The surface this binder covers is a stretch of strands and their flanking loops, where oily and aromatic side chains lie among charged ones. It belongs to a GNAT-family acetyltransferase from Alistipes, possibly one domain of a larger protein. Every structure and outcome here is a computed prediction, untested by experiment.

Target: MVRQEALPAAEIYVIRDSGNGFAAFAGIGADRLEMLFVAPSARGKGLGRELVEHVAVHCGVRRVDVNEQNAQAAGFYARMGFRIVSRDALDPSGRPYPILHLER

Starting nanobody: QVQLQESGGGLVQAGGSLRLSCAASGSLSSLRADTWYRQAPGKQREWVATMVTNVGASYASSVEGRFTLSRDNAKNTVYLQMNSLKPEDTAVYYCNLQEGSLSYWGQGTQVTVSS

Predicted complex (target, then binder):
């Protein structure tokens, strides 16, 4: 059975709303925030901050990658205490969409 | 590289149904978010629904109860089943796939709902 060692397990932290599935989630792997999503219908309630603070404090998450062109996300992570430590000019698939590597 | 191809758009009468498909090609990880957006002429792009692997789906209030996301893992395809269509659902529908810092967009498919 190959699954335990061949696939990195992502831990998922979810905030659900009543009747609509999920309001927000964070996916992590090791010390990296792999994905953060807040449903647009649930924005403006601080859910993104709540999830990031939770995983940073309780799960040791301290790294995140963000597309340089996504200024709103980059600004959000800066306010959460992440700072830029490096930059790749190409994304992981080789496209010219630069990636900022952030750490806190 | 991942490429996305939308299909299934067209002209339909109010009250009718359409199923949109977003087929992905290329390598994909297990943690991903598949999102549909739509954009009517002269309007900002509007979020419709998102499905996240092992988490579930969430829908905009304007479509909840009428639209349903599903995924066929064997075909690497996400579907948006649109029922009880209204003229205000008329738009170009775009699929988006997100995997970590990677974001991929399809070209869009037109949905037109006549009264």
């Amino acid at each position: 059975m190959v699954r335990q060692e061949a696939l990195p397990a992502a831990e998922i932290y979810v905030i659900r709303d009543s009747g609509n599935g999920f309001a927000a989630f964070a996916g992590i792997g090791a010390d990296r925030l792999e994905m953060l999503f807040v449903a647009p219908s649930a924005r403006g309630k601080g859910l993104g901050r709540e999830l990031v603070e939770h995983v940073a404090v309780h799960c040791g998450v301290r790294r995140v990658d963000v597309n340089e062109q996504n200024a709103q996300a980059a600004g959000f992570y800066a306010r959460m205490g992440f700072r830029i430590v490096s930059r790749d000019a190409l994304d992981p698939s080789g496209r010219p969409y630069p990636i900022l590597h952030l750490e806190r | 590289q991942v490429q996305l191809q939308e299909s299934g758009g067209g002209l339909v009468q109010a009250g009718g149904s359409l199923r949109l498909s977003c087929a992905a090609s290329g390598s994909l990880s297990s943690l991903r978010a598949d999102t549909w957006y739509r954009q009517a002429p002269g309007k900002q792009r509007e979020w419709v629904a998102t499905m996240v692997t092992n988490v579930g789906a969430s829908y905009a209030s304007s479509v909840e109860g009428r639209f349903t996301l599903s995924r066929d893992n064997a075909k690497n395809t996400v579907y948006l089943q649109m029922n009880s269509l209204k003229p205000e659902d008329t738009a170009v529908y775009y699929c988006n796939l997100q995997e970590g810092s990677l974001s991929y967009w399809g070209q869009g498919t037109q949905v037109t709902v006549s009264s």

Numbering runs sequentially along each chain, without any antibody scheme. All changes are in the binder, and each mutant is compared with the baseline, the best design so far.

Q: What happens with R32E in CDR1 and S58I in CDR2?

A: The mutant ranks far worse and has no reliable placement. Binder R32 only grazes the target's M35, but S58 rests against the target's F22 and hydrogen-bonds to its backbone. Isoleucine has no hydroxyl for such a bond, though the charge reversal may also matter.

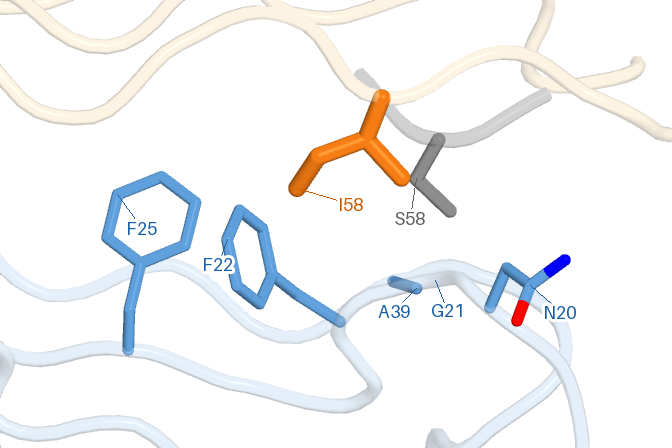
S58I near target F22, F25 and A39, with the old side chain gray, the new one orange and target residues blue, as in all close-ups. Dashes in these pictures mark polar contacts in a single prediction; only those that persist from model to model count as bonds in the text.

Q: How do V52S and S58W, both in CDR2, fare?

A: A much weaker binder is expected, with no settled pose. V52 lies against the target's aromatic F22 and F25. Serine gives up that oily surface, while tryptophan may crowd the site of S58's hydrogen bond.

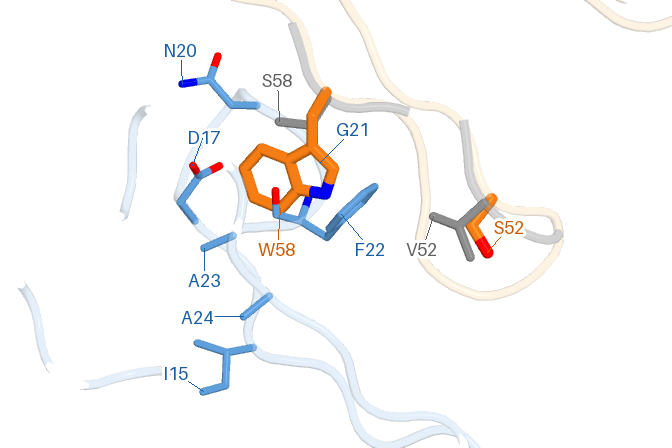
S58W and V52S near target G21, F22 and A23, laid onto the baseline pose.

Q: What about S30D in CDR1 with L102R in CDR3?

A: The calculation strongly disfavors them, and the docking becomes uncertain. S30 has no consistent partner, whereas L102 touches the target's loop residues D91 and P92. Arginine could in principle pair with D91, but it brings positive charge near the target's R95.

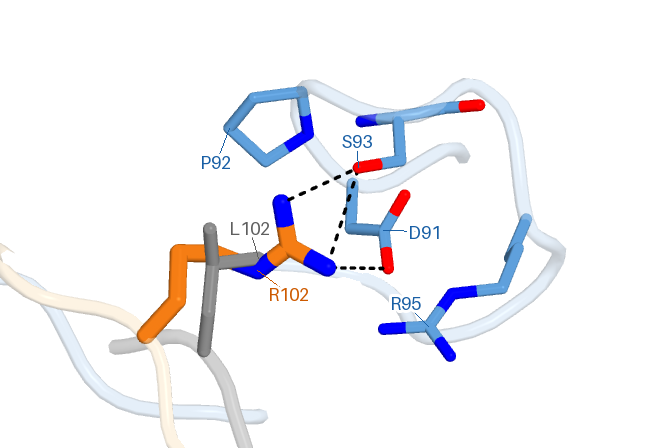
L102R near target D91, P92, S93 and R95.

Q: Does A57T in CDR2, with G100Y in CDR3, change the picture?

A: This pair is expected to hurt, and no dependable pose emerges. A57 skims the target's G21 and F22, and G100 its E34 and M35. Both replacements add bulk, but such faint contacts cannot tell us which is responsible.

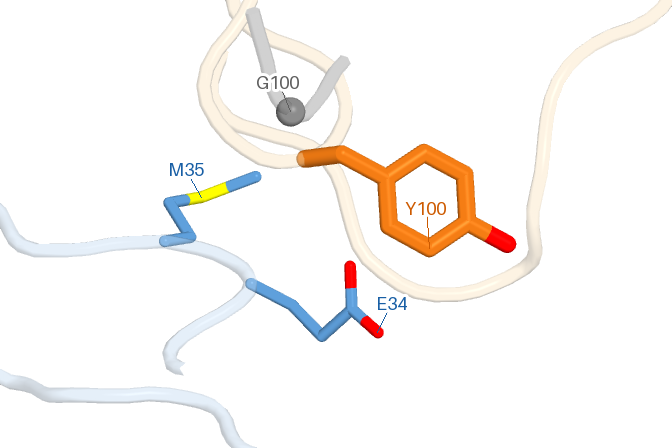
G100Y near target E34 and M35.

Q: And A33P in CDR1 with Y104S in CDR3?

A: The mutant ranks worse, its position unresolved. A33 only brushes the target's M35, and proline restricts the backbone there. Y104 lies against the target's R95, a ring-to-arginine contact that serine cannot reproduce. Either could matter.

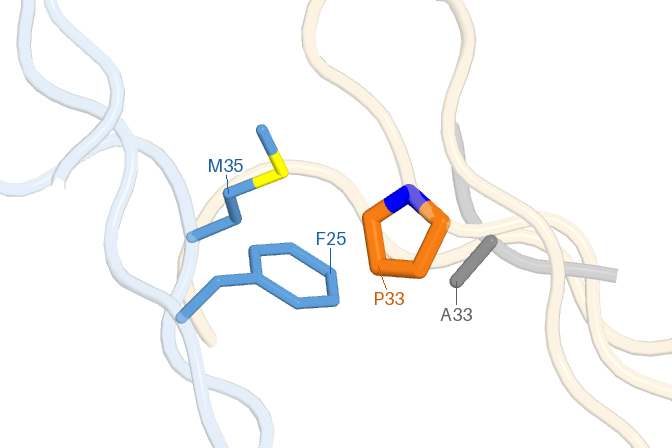
A33P near target F25 and M35.

Q: What does E99D do alone in CDR3?

A: It is expected to give a weaker binder, without a trustworthy pose. E99 hardly meets the target's M35, and aspartate keeps the charge on a shorter side chain. The contacts leave this result unexplained.

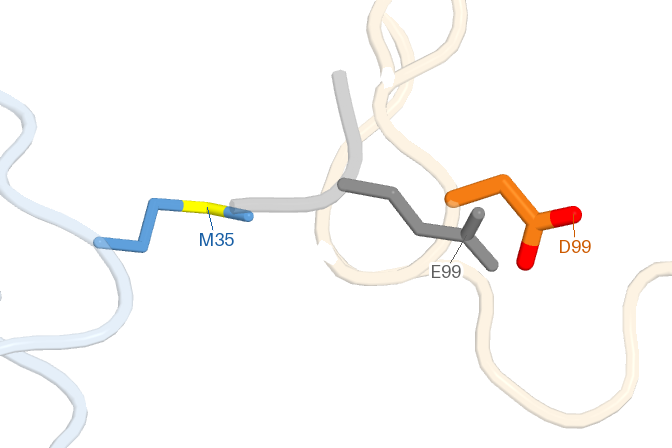
E99D near target M35, laid onto the baseline pose.

Q: What does A33W do alone in CDR1?

A: It ranks better and becomes the baseline. Where alanine just reached the target's M35, tryptophan presses against both M35 and F25. Binder L31 also gains contact with the target's E34 and M35, and binder T50 with its F22. The broad ring probably fills vacant space over a hydrophobic patch.

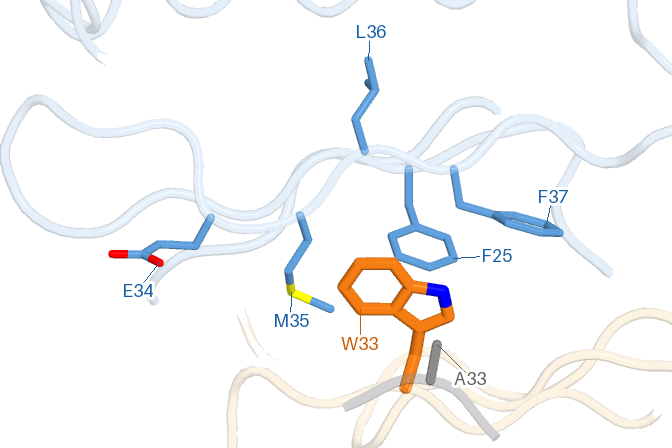
A33W near target F25, M35, L36 and F37.

Q: With W33 in place, how does G100I in CDR3 fare?

A: The calculation disfavors it heavily and cannot place the binder with confidence. G100 makes only a glancing contact with the target's E34. A branched side chain costs space and backbone freedom, which this version of the binder may be unable to spare.

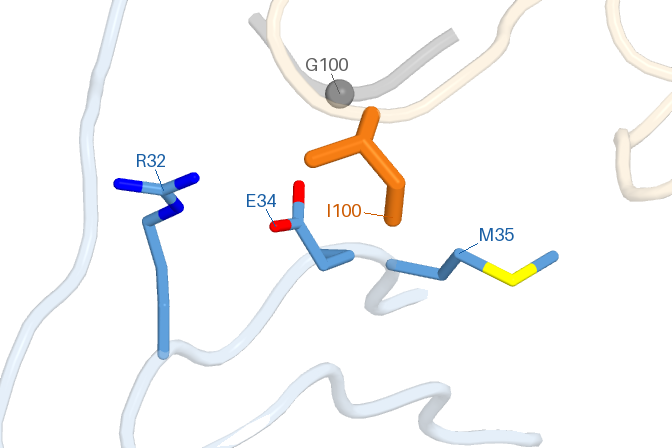
G100I near target R32, E34 and M35, laid onto the baseline pose.

Q: What of S101L and L102V, neighbors in CDR3?

A: Together they rank far worse. L101 keeps serine's contacts with the target's D65 and I99, adding P92 and a backbone hydrogen bond to N67. V102 keeps the target's P92 but trades D91 for S93, and binder Y104 leaves the target's R95. The loop seems to shift, and its new contacts do not compensate.

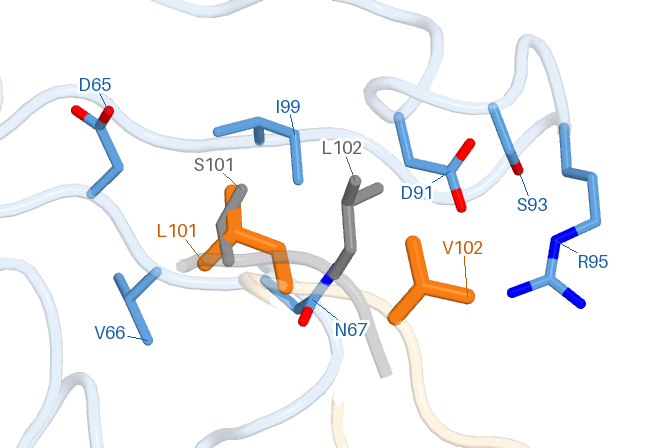
S101L and L102V near target D65, N67, S93 and R95.

Q: Suppose S101L is paired with G100I?

A: The prediction is a much weaker binder. I100 now leans on the target's E34, and L101 adds its V66 and P92. However, binder W47 loses the target's F37, while S103's backbone hydrogen bond and Y104's contact with target R95 both disappear. Both L101 mutants disturb that edge, suggesting that leucine displaces the loop.

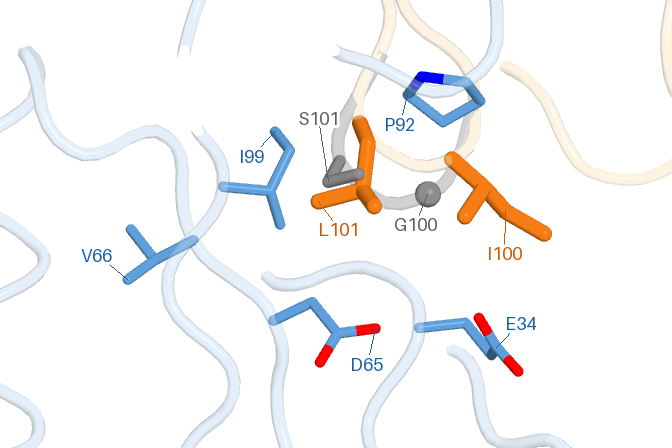
S101L and G100I near target E34, D65, V66, P92 and I99.

Q: How about glutamines in CDR2 and CDR3, S58Q and S103Q?

A: They are expected to hurt badly, leaving the pose in doubt. S103 bonds to the target's R95 through backbone, which need not depend on serine. Q58 can hydrogen-bond, but may be too long to reproduce serine's link to the target's F22.

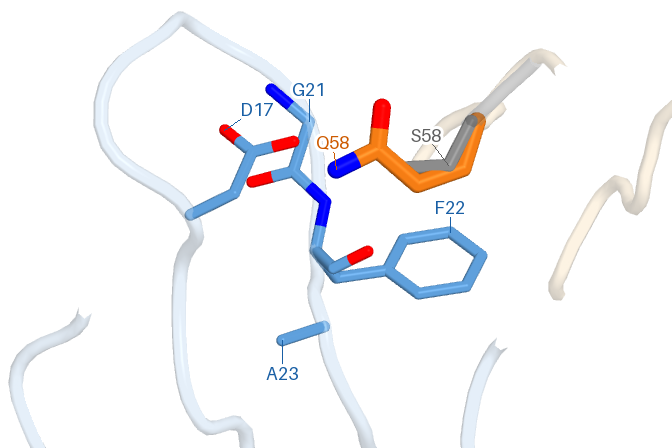
S58Q near target G21, F22 and A23, laid onto the baseline pose.

Q: What follows from L31K in CDR1 with L102V in CDR3?

A: The calculation favors the pair, and both join W33 in the baseline. K31 lets go of the target's M35 but stays against its E34, plausibly a good neighbor for a positive charge. V102 keeps leucine's contacts with the target's D91 and P92. Binder W33 gains the target's F37, and S101 its V66. Neither change can take sole credit.

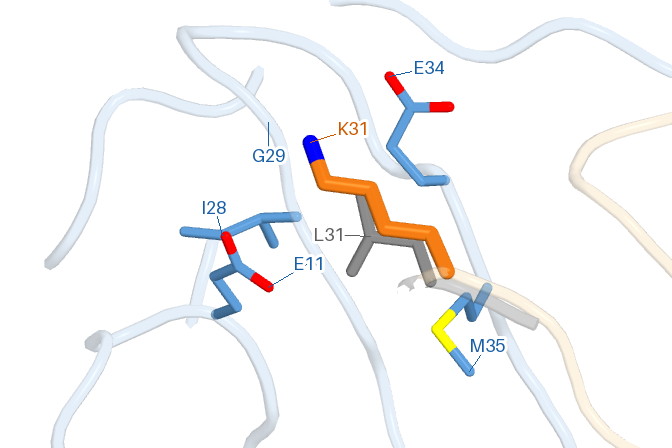
L31K near target E11, E34 and M35.

Q: On this baseline, what do T53V in CDR2 and G100I in CDR3 do?

A: A stronger binder is expected, and both are carried forward. Position 53 stays peripheral, brushing the target's L7 instead of I12. Where glycine skimmed the target's E34, I100 nestles against L33, E34, M35 and V64, a largely oily site. Binder K31 forms a salt bridge with target E34 and regains M35, and W33 reaches target L36. Binder Q1, W47 and V102 lose the target's R95, F37 and D91, respectively.

G100I ranked far worse earlier, so its effect appears to depend on K31, V102, V53 or some combination of them.

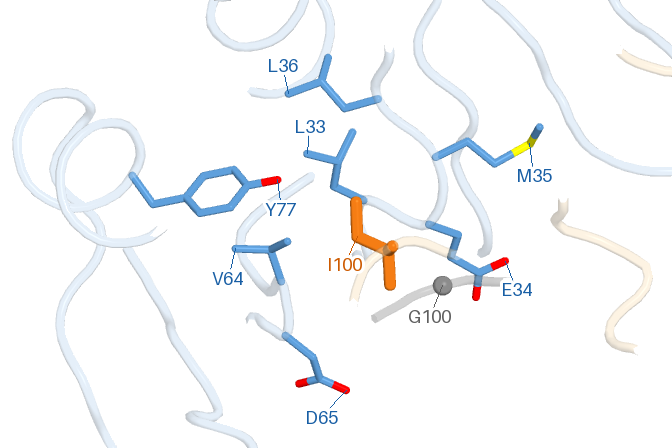
G100I near target L33, E34, M35 and V64.

Q: What happens with S58V in CDR2 and S101R in CDR3?

A: The mutant ranks far worse, with no convincing placement. Valine removes the hydroxyl beside the target's F22. S101 sits against the target's D65, V66 and I99, where arginine may be too large despite the nearby acid.

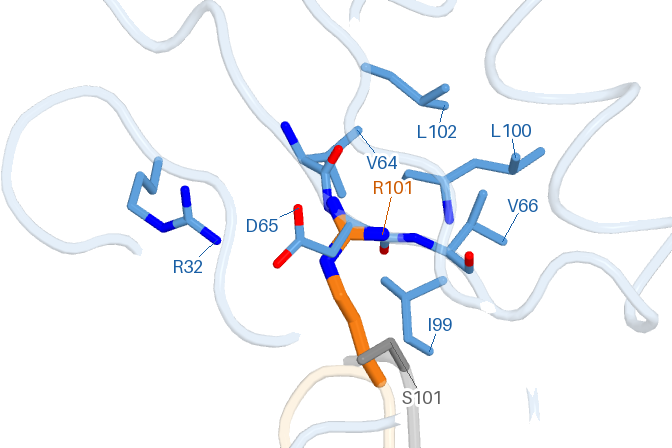
S101R near target D65, V66 and I99, laid onto the baseline pose.

Q: And G56D alone in CDR2?

A: The ranking is essentially unchanged, so the baseline stays. Glycine grazes the target's F22, whereas aspartate forms a salt bridge with its R16. Meanwhile binder V55 loses its backbone hydrogen bond to R16 and its contact with target V14. Gain and loss seem to cancel.

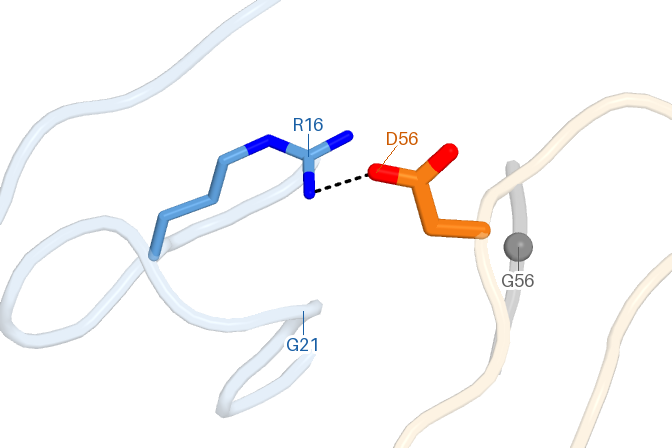
G56D near target R16 and G21.

Q: What do K31L and W33I do in CDR1?

A: They are expected to hurt greatly, and the binder has no assured pose. Leucine cannot keep K31's salt bridge to the target's E34. Isoleucine offers less surface than W33, which spans the target's F25, M35, L36 and F37.

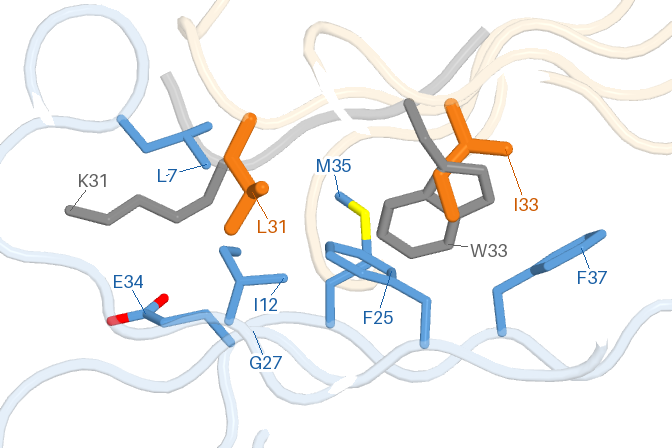
K31L and W33I near target F25, E34, M35 and F37.

Q: How do T50R and V53A in CDR2 fare?

A: The calculation strongly disfavors them and finds no firm placement. V53 scarcely touches the target's L7, but T50 fits against its F22 and F37. A long, charged arginine between those rings is the likelier cause, though it is not tested alone.

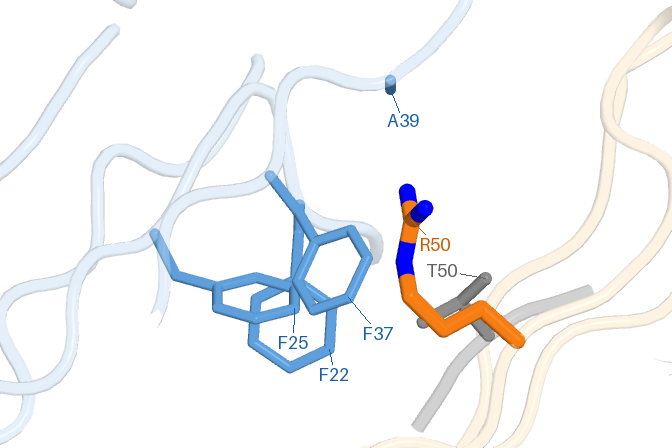
T50R near target F22, F25, F37 and A39.

Q: What about W33I in CDR1 with N54M in CDR2?

A: A far weaker binder is predicted. I33 retains the target's F25 and M35 but loses L36 and F37, while position 54 moves from target L7 to A10. Binder K31 gains a hydrogen bond to the backbone of target I28 but loses contact with E34, and I100 loses target L33 and E34. The tryptophan may help seat its neighbors, although N54M could contribute.

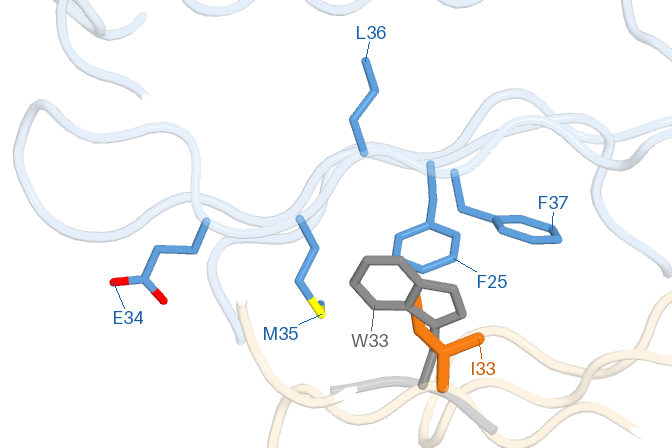
W33I near target F25, M35, L36 and F37.

The best design overall carries L31K, A33W, T53V, G100I and L102V. It ranks far better than the start, and its interface is predicted with confidence.

Final nanobody: QVQLQESGGGLVQAGGSLRLSCAASGSLSSKRWDTWYRQAPGKQREWVATMVVNVGASYASSVEGRFTLSRDNAKNTVYLQMNSLKPEDTAVYYCNLQEISVSYWGQGTQVTVSS

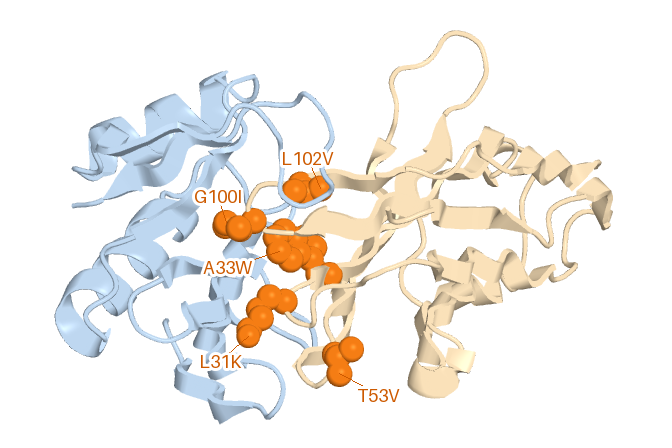
The whole final complex, target pale blue and binder pale orange, with side chains that differ from the start as orange spheres.

What does this target want? The predictions favor a large aromatic at binder position 33, covering the target's F25, M35, L36 and F37. Beside it they favor lysine at 31, paired with target E34, and isoleucine at 100, reaching target L33 and V64, though isoleucine is favored only alongside K31, V53 and V102.

The favored design also keeps compact T50, V52 and V55 around the target's F22 and F25, framework W47 against its A39 and P40, and valine at 102 against its P92. Small serines appear to suit 58, bonded to the backbone of target F22, and 101, beside target D65, V66 and I99. The calculation disfavors mutants that replace either serine, shrink W33 or put arginine at 50 or 102, although all of those changes come in pairs. It also disfavors shortening E99, and sees no gain in a salt bridge at 56 that displaces existing contacts.